# Substitutions in a minibinder against an HTH marR-type domain-containing protein

The target is an HTH marR-type domain-containing protein.

Target sequence: MSFIEKKGGSAPPAGSGSKARPIGEQDALVSAELLLTLVRARRQYLDDFLDGDGPFWISIGLFIDGENGTETSMERVIEFADESIETSRYILRRLIDRHVVQQYRTGDGDVAYRLSAPFAVQFSRYLIQQTPHIRNAHARLT

Starting binder sequence: SAKREEILQELSELATEFAENIDDPEIIKEAFKIYSAALDGKMSAEEAMKLVKKLAKEAEENS

All structures and effects come from computed predictions, not from measurements.

## The two contact helices and their connecting loop

There is reason to expect that the first mutant, A19S, binds more weakly than the starting design. Binder Ala19, in helix 1, rests against target Val121 and Gln122 and makes a backbone hydrogen bond to target Arg125. Serine adds a hydroxyl that may lose its water here without finding a new partner. This is an inference, because the mutant cannot be placed reliably on the target. The starting design remains the running best.

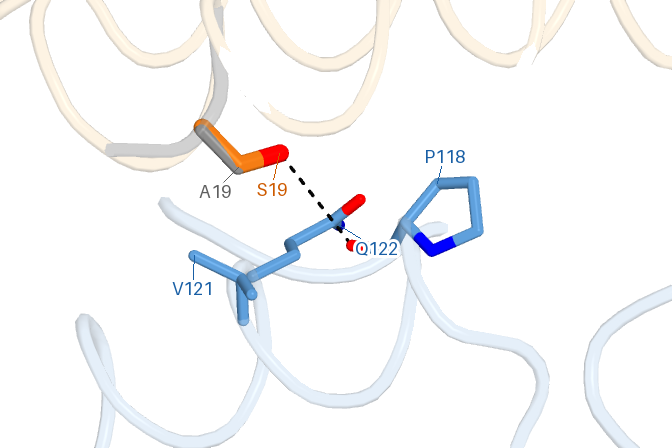
A19S with target Pro118, Val121 and Gln122, showing the old side chain in gray, the new one in orange and target residues in blue. Here and below, any dashes link polar atoms that lie close in one sampled model; the description keeps to bonds found in a majority of the models.

Computed against the running best, F32L is negative for binding. Binder Phe32 extends from helix 2 to target His99, Val100, Pro118 and Phe119, a largely nonpolar patch. Leucine is also hydrophobic, but it is smaller and lacks the flat ring, so it probably fills the site less well. No dependable complex emerges, and phenylalanine stays.

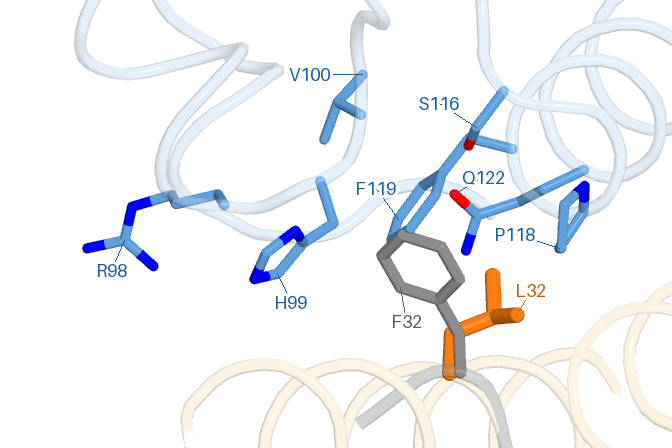
F32L among target residues including His99, Val100, Pro118 and Phe119.

Binding with D23G and P25L is predicted to worsen. Binder Asp23, in the connecting loop, forms a salt bridge with target Arg125, while binder Pro25, early in helix 2, lies against target Gln44 and Tyr45. The substitutions remove a charge and give the backbone more freedom, either of which could explain the mutant's uncertain placement. Neither is kept.

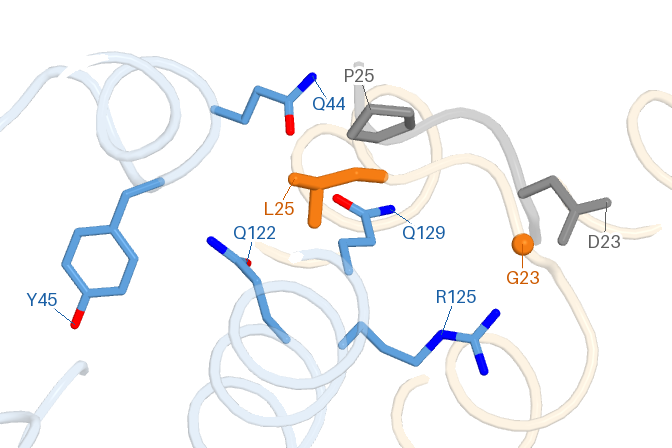
P25L and D23G with target residues including Gln44, Tyr45 and Arg125.

After A15I, F18L, E20D and S36N, modelled binding to the target is greatly reduced. In the running best, binder Ala15 contacts target Pro118 and binder Glu20 contacts target Val121, whereas the binder's Phe18 and Ser36 only graze the target. Isoleucine, aspartate and asparagine are less favorable in helices than alanine or glutamate, so the binder's own structure may suffer. Without a trustworthy complex the cause remains open, and the set is dropped.

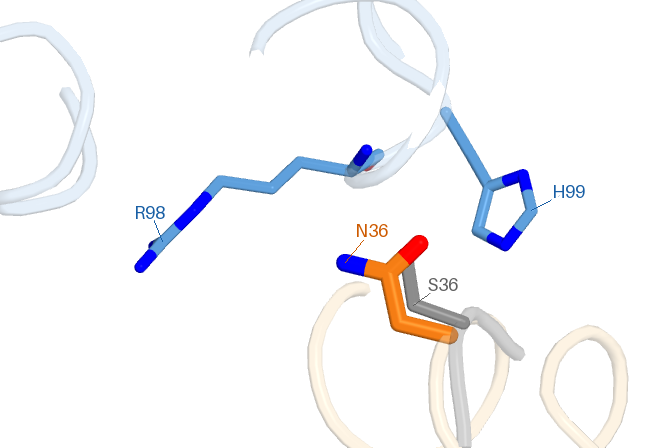
S36N with target Arg98 and His99.

There is reason to expect that S12T, E20R, N21D and S36Q together strengthen binding. Binder Thr12 packs against target Pro118, which serine only brushes. Binder Arg20 makes a backbone hydrogen bond to target Arg125 in place of the glutamate's contact with target Val121, and binder position 21 stays marginal. Binder Gln36, longer than serine, hydrogen-bonds to the backbone of target Arg98 and leans on target His99, although the binder's Phe32 and Asp40 cease to pack on that histidine. The gains appear to outweigh the losses, but no single substitution can take the credit. This mutant becomes the running best.

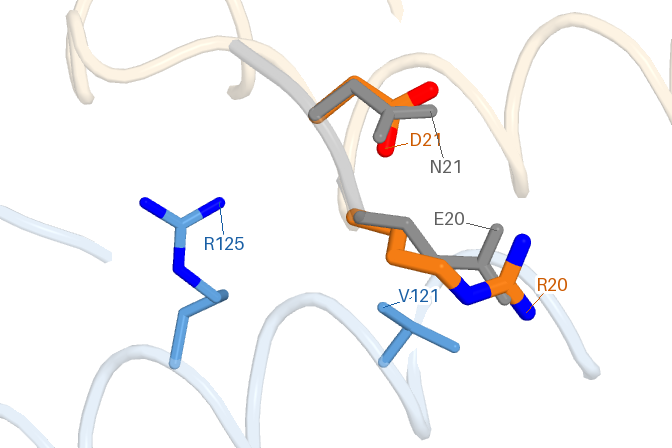
E20R and N21D with target Val121 and Arg125.

## The surfaces around target Pro118, Arg125 and His99

Relative to the running best, the computed effect of T16P on binding is negative. Binder Thr16 contacts target Ala117, whereas the proline meets target Val121, and the binder's Ala19 and Arg20 lose their backbone hydrogen bonds to target Arg125. Proline lacks the amide hydrogen that a helix relies on, so it plausibly distorts helix 1 and displaces the next turn. Threonine is retained.

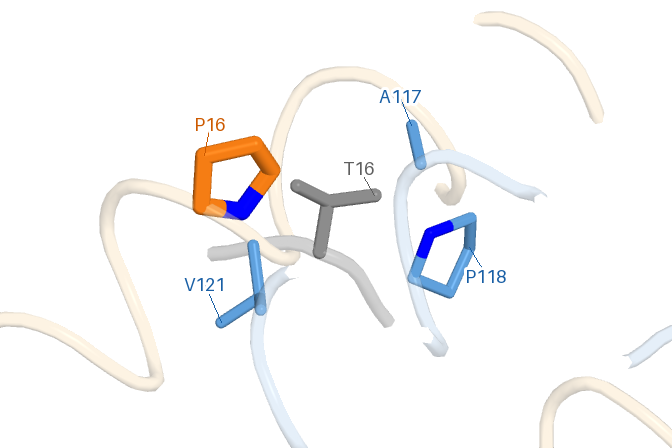
T16P with target Ala117, Pro118 and Val121.

Predicted binding with D23E, Y35E, Q36H and D40S worsens sharply. In the running best, the binder's Asp23 pairs with target Arg125, its Tyr35 covers target Pro118, and its Gln36 and Asp40 both engage target His99. Glutamate at position 35 puts a charge where a ring meets nonpolar surface, and the other replacements alter the reach of polar groups. Any of these could matter, but the bound arrangement is too uncertain to tell. None is carried forward.

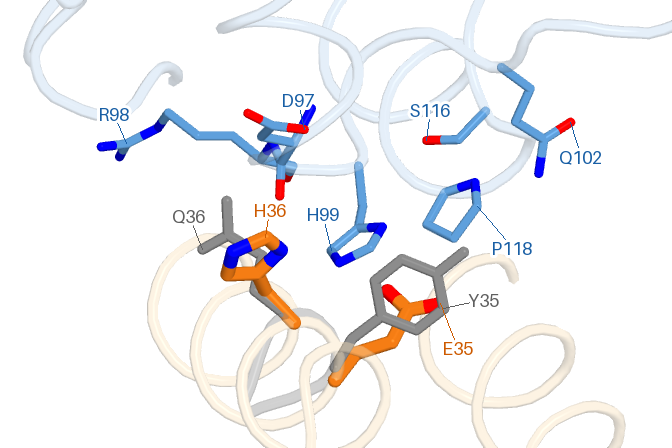
Y35E and Q36H laid onto the earlier design's pose, with target residues including Arg98, His99 and Pro118.

Binding to the target after A19V, R20H, K33I and L39A is reduced in the prediction. Binder Val19 still touches target Val121 but loses the contact with target Gln122 and the backbone hydrogen bond to target Arg125, and binder Ala15 no longer packs against target Pro118. The binder's His20 and Ala39 keep the contacts of their predecessors. New contacts link the binder's Ile33, Asp23 and Ile28 to the target's Phe49, Tyr45 and Arg125, respectively. They apparently fail to offset a poorer fit along helix 1, and the mutant is set aside.

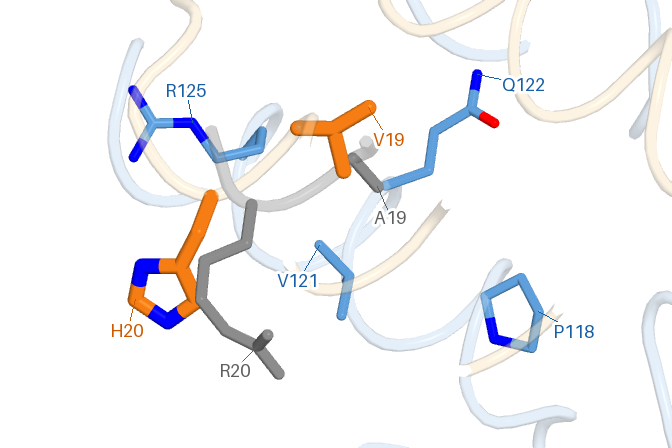
A19V and R20H with target Pro118, Val121, Gln122 and Arg125.

I7T and A15Q together can be expected to make binding stronger. Binder position 7 has no consistent contact with the target as either residue, and binder Gln15 lies against target Pro118 just as alanine does. The longer side chain may cover more of the proline ring, but the contacts do not explain the gain. Both substitutions enter the running best.

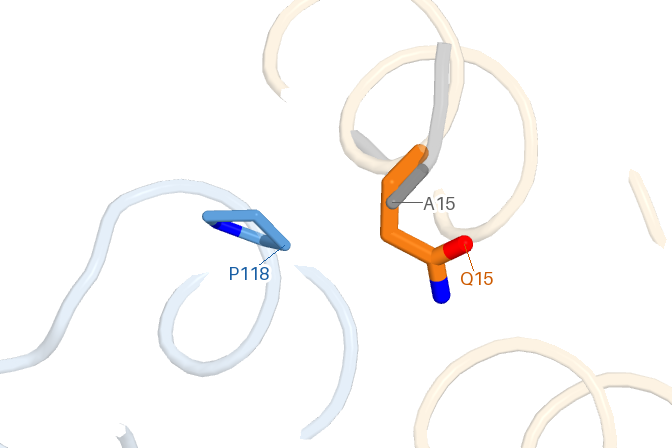
A15Q with target Pro118.

Computed against the new running best, Q36N with L39R is strongly negative for binding. Binder Gln36 packs against target Phe49 and His99 and bonds to the backbone of target Arg98, while binder Leu39 also rests on that histidine. Asparagine may be too short to preserve these contacts, and arginine brings positive charge toward the region of target Arg98. There is no reliable complex to distinguish these explanations, and the pair is discarded.

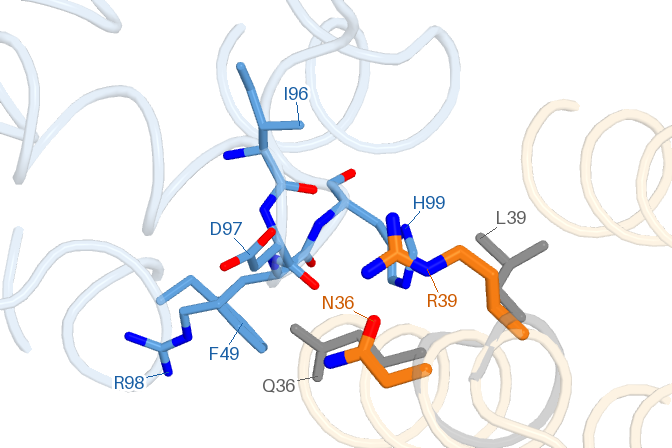
Q36N and L39R laid onto the earlier design's pose, with target residues including Phe49, Arg98 and His99.

Binding with I28V and L39F is predicted to hold at about the same level. Binder Val28 contacts target Gln122 as isoleucine does, and binder Phe39 takes the leucine's place against target His99. Both sites seem to tolerate a change in hydrophobic size, although opposing effects could cancel. The running best is unchanged.

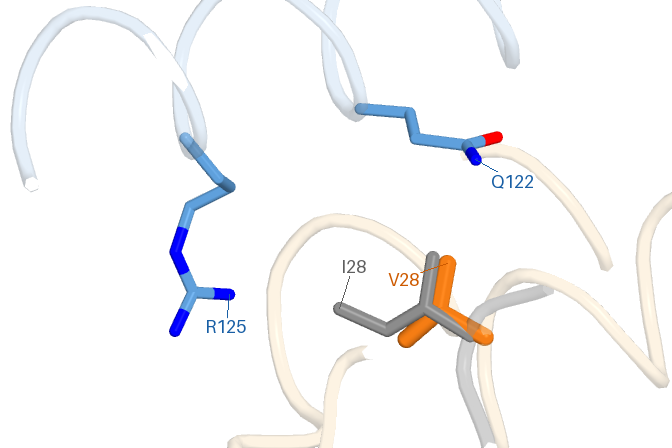
I28V with target Gln122 and Arg125.

## Binder helix 2 and its surroundings

After A31G, predicted binding to the target is improved. Binder position 31 lies in helix 2 and makes no steady contact with the target before or after the change, so the contacts offer no explanation. Glycine usually destabilizes a helix, but removing a methyl group might let neighboring residues settle differently. A31G joins the running best.

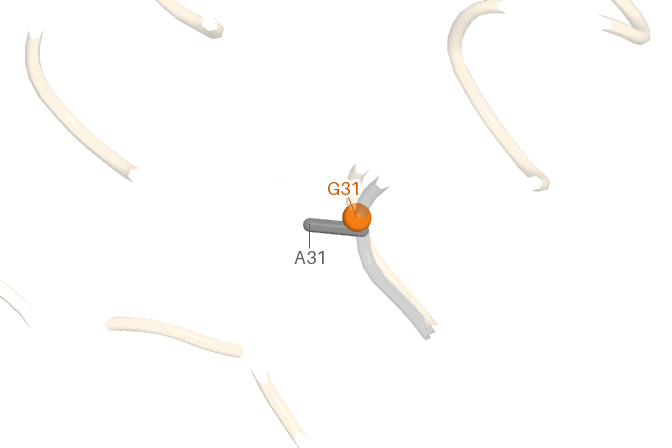
A31G in the binder, with no target residue close enough to be drawn.

There is reason to expect that Q15Y, D23W, I28D and F32I make binding much weaker. The binder loses the charge that pairs with target Arg125, the hydrophobic side chain against target Gln122, and the ring that now contacts target Phe49, Val100, Pro118 and Phe119. It also gains bulk at position 15, opposite target Pro118. The mutant has no well-defined position on the target and is not kept. The result agrees with that of F32L, though it cannot be assigned to position 32 alone.

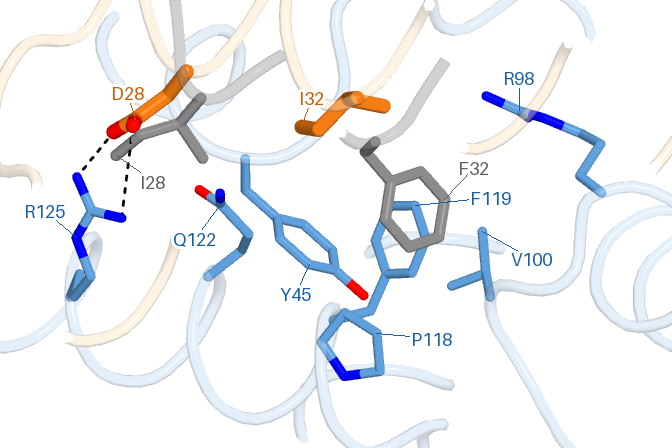
F32I and I28D with target residues including Val100, Pro118, Phe119 and Gln122.

Compared with the running best, T16V, E26L, K29T and Q36D are computed to be strongly negative for binding. Binder Lys29 hydrogen-bonds to the backbone of target Arg43 and Gln44 and forms salt bridges with target Asp47 and Asp48, a network that a short, neutral threonine is unlikely to reproduce. Aspartate at binder position 36 likewise lacks the glutamine's reach. Binder Thr16 contacts target Ala117, and binder Glu26 only skims target Gln44. The mutant's own contacts cannot be established, and all four substitutions are dropped.

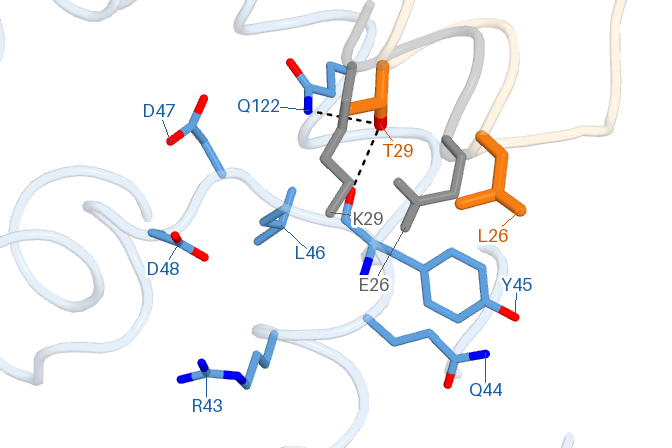
K29T and E26L with target residues including Arg43, Gln44, Asp47 and Asp48.

Modelled binding with Q36R worsens. Binder Arg36 keeps the hydrogen bond to the backbone of target Arg98 and the contact with target His99, and it adds a salt bridge to target Asp47. However, it loses the packing against target Phe49 and presses close to the positively charged target Arg98. Repulsion and lost packing probably cost more than the salt bridge provides, and glutamine stays.

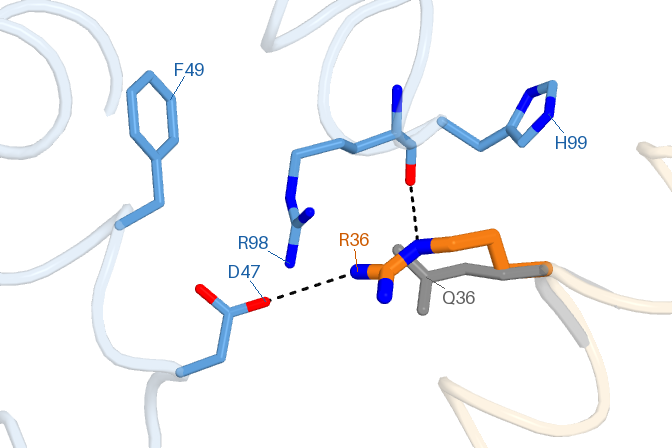
Q36R with target Asp47, Phe49, Arg98 and His99.

Binding to the target after A19V and D40T is predicted to be greatly reduced. Binder Val19 contacts target Val121 and Gln122 but again lacks the backbone hydrogen bond to target Arg125. Binder Thr40 scarcely reaches target His99, to which the aspartate hydrogen-bonds. Elsewhere, binder Lys29 loses its bond to target Arg43, and binder Gln36 its packing on target His99. These scattered losses suggest a shift across the interface, to which either substitution could contribute. Neither is kept.

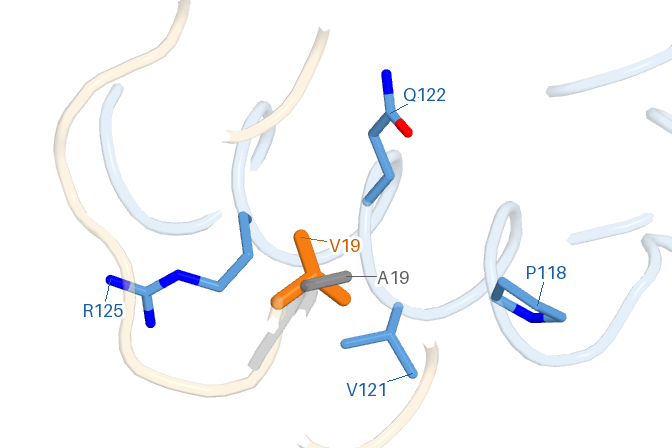
A19V with target Pro118, Val121, Gln122 and Arg125.

K29E alone can be expected to make binding much weaker. The binder lysine's hydrogen bonds and salt bridges disappear, along with its packing against target Gln44, Tyr45 and Phe49. The glutamate is left near target Asp48, so reversing the charge probably turns attraction to this acidic loop into repulsion. Lysine is retained.

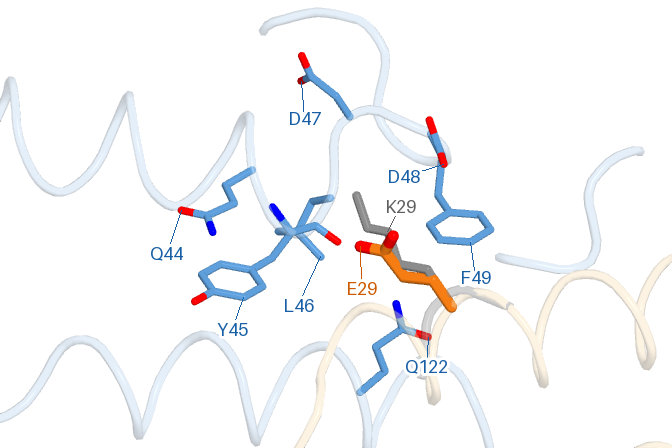
K29E with target residues including Tyr45, Asp47, Asp48 and Phe49.

## The interface as a whole

The overall best design carries I7T, S12T, A15Q, E20R, N21D, A31G and S36Q. It is predicted to bind far better than the starting design, and its interface is modelled with confidence.

Final binder sequence: SAKREETLQELTELQTEFARDIDDPEIIKEGFKIYQAALDGKMSAEEAMKLVKKLAKEAEENS

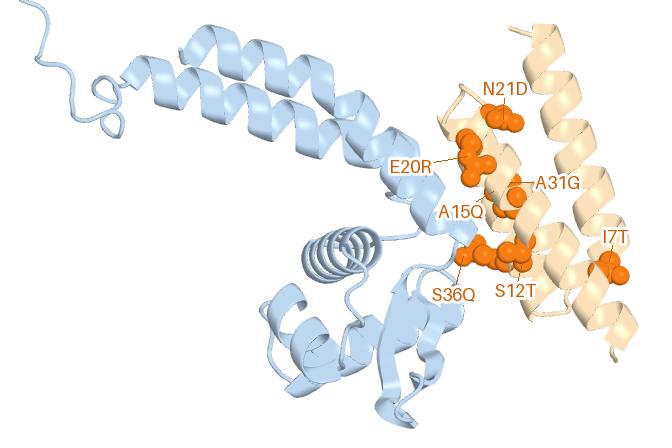
The final complex, with the target in pale blue, the binder in pale orange and side chains that differ from the start as orange spheres.

The predictions favor a binder with a nonpolar center flanked by matched polar contacts. Single substitutions give the clearest support to four binder residues: aromatic Phe32 against the patch around target Phe119, small nonpolar Ala19 against target Val121 and Gln122, long positive Lys29 beside target Asp47 and Asp48, and neutral Gln36 reaching the backbone of target Arg98.

Support for the rest is less direct. The favored design surrounds target Pro118 with binder Thr12, Gln15 and Tyr35, holds target Arg125 through binder Asp23 and backbone hydrogen bonds, and meets target His99 with binder Leu39 and Asp40. Binder positions 28 and 39 appear to accept other hydrophobic residues, and glycine is preferred to alanine at position 31 for reasons the contacts do not reveal. In the binder, the predictions argue against proline at position 16, serine and probably valine at 19, negative charge at 29, loss of the ring at 32, and arginine at 36.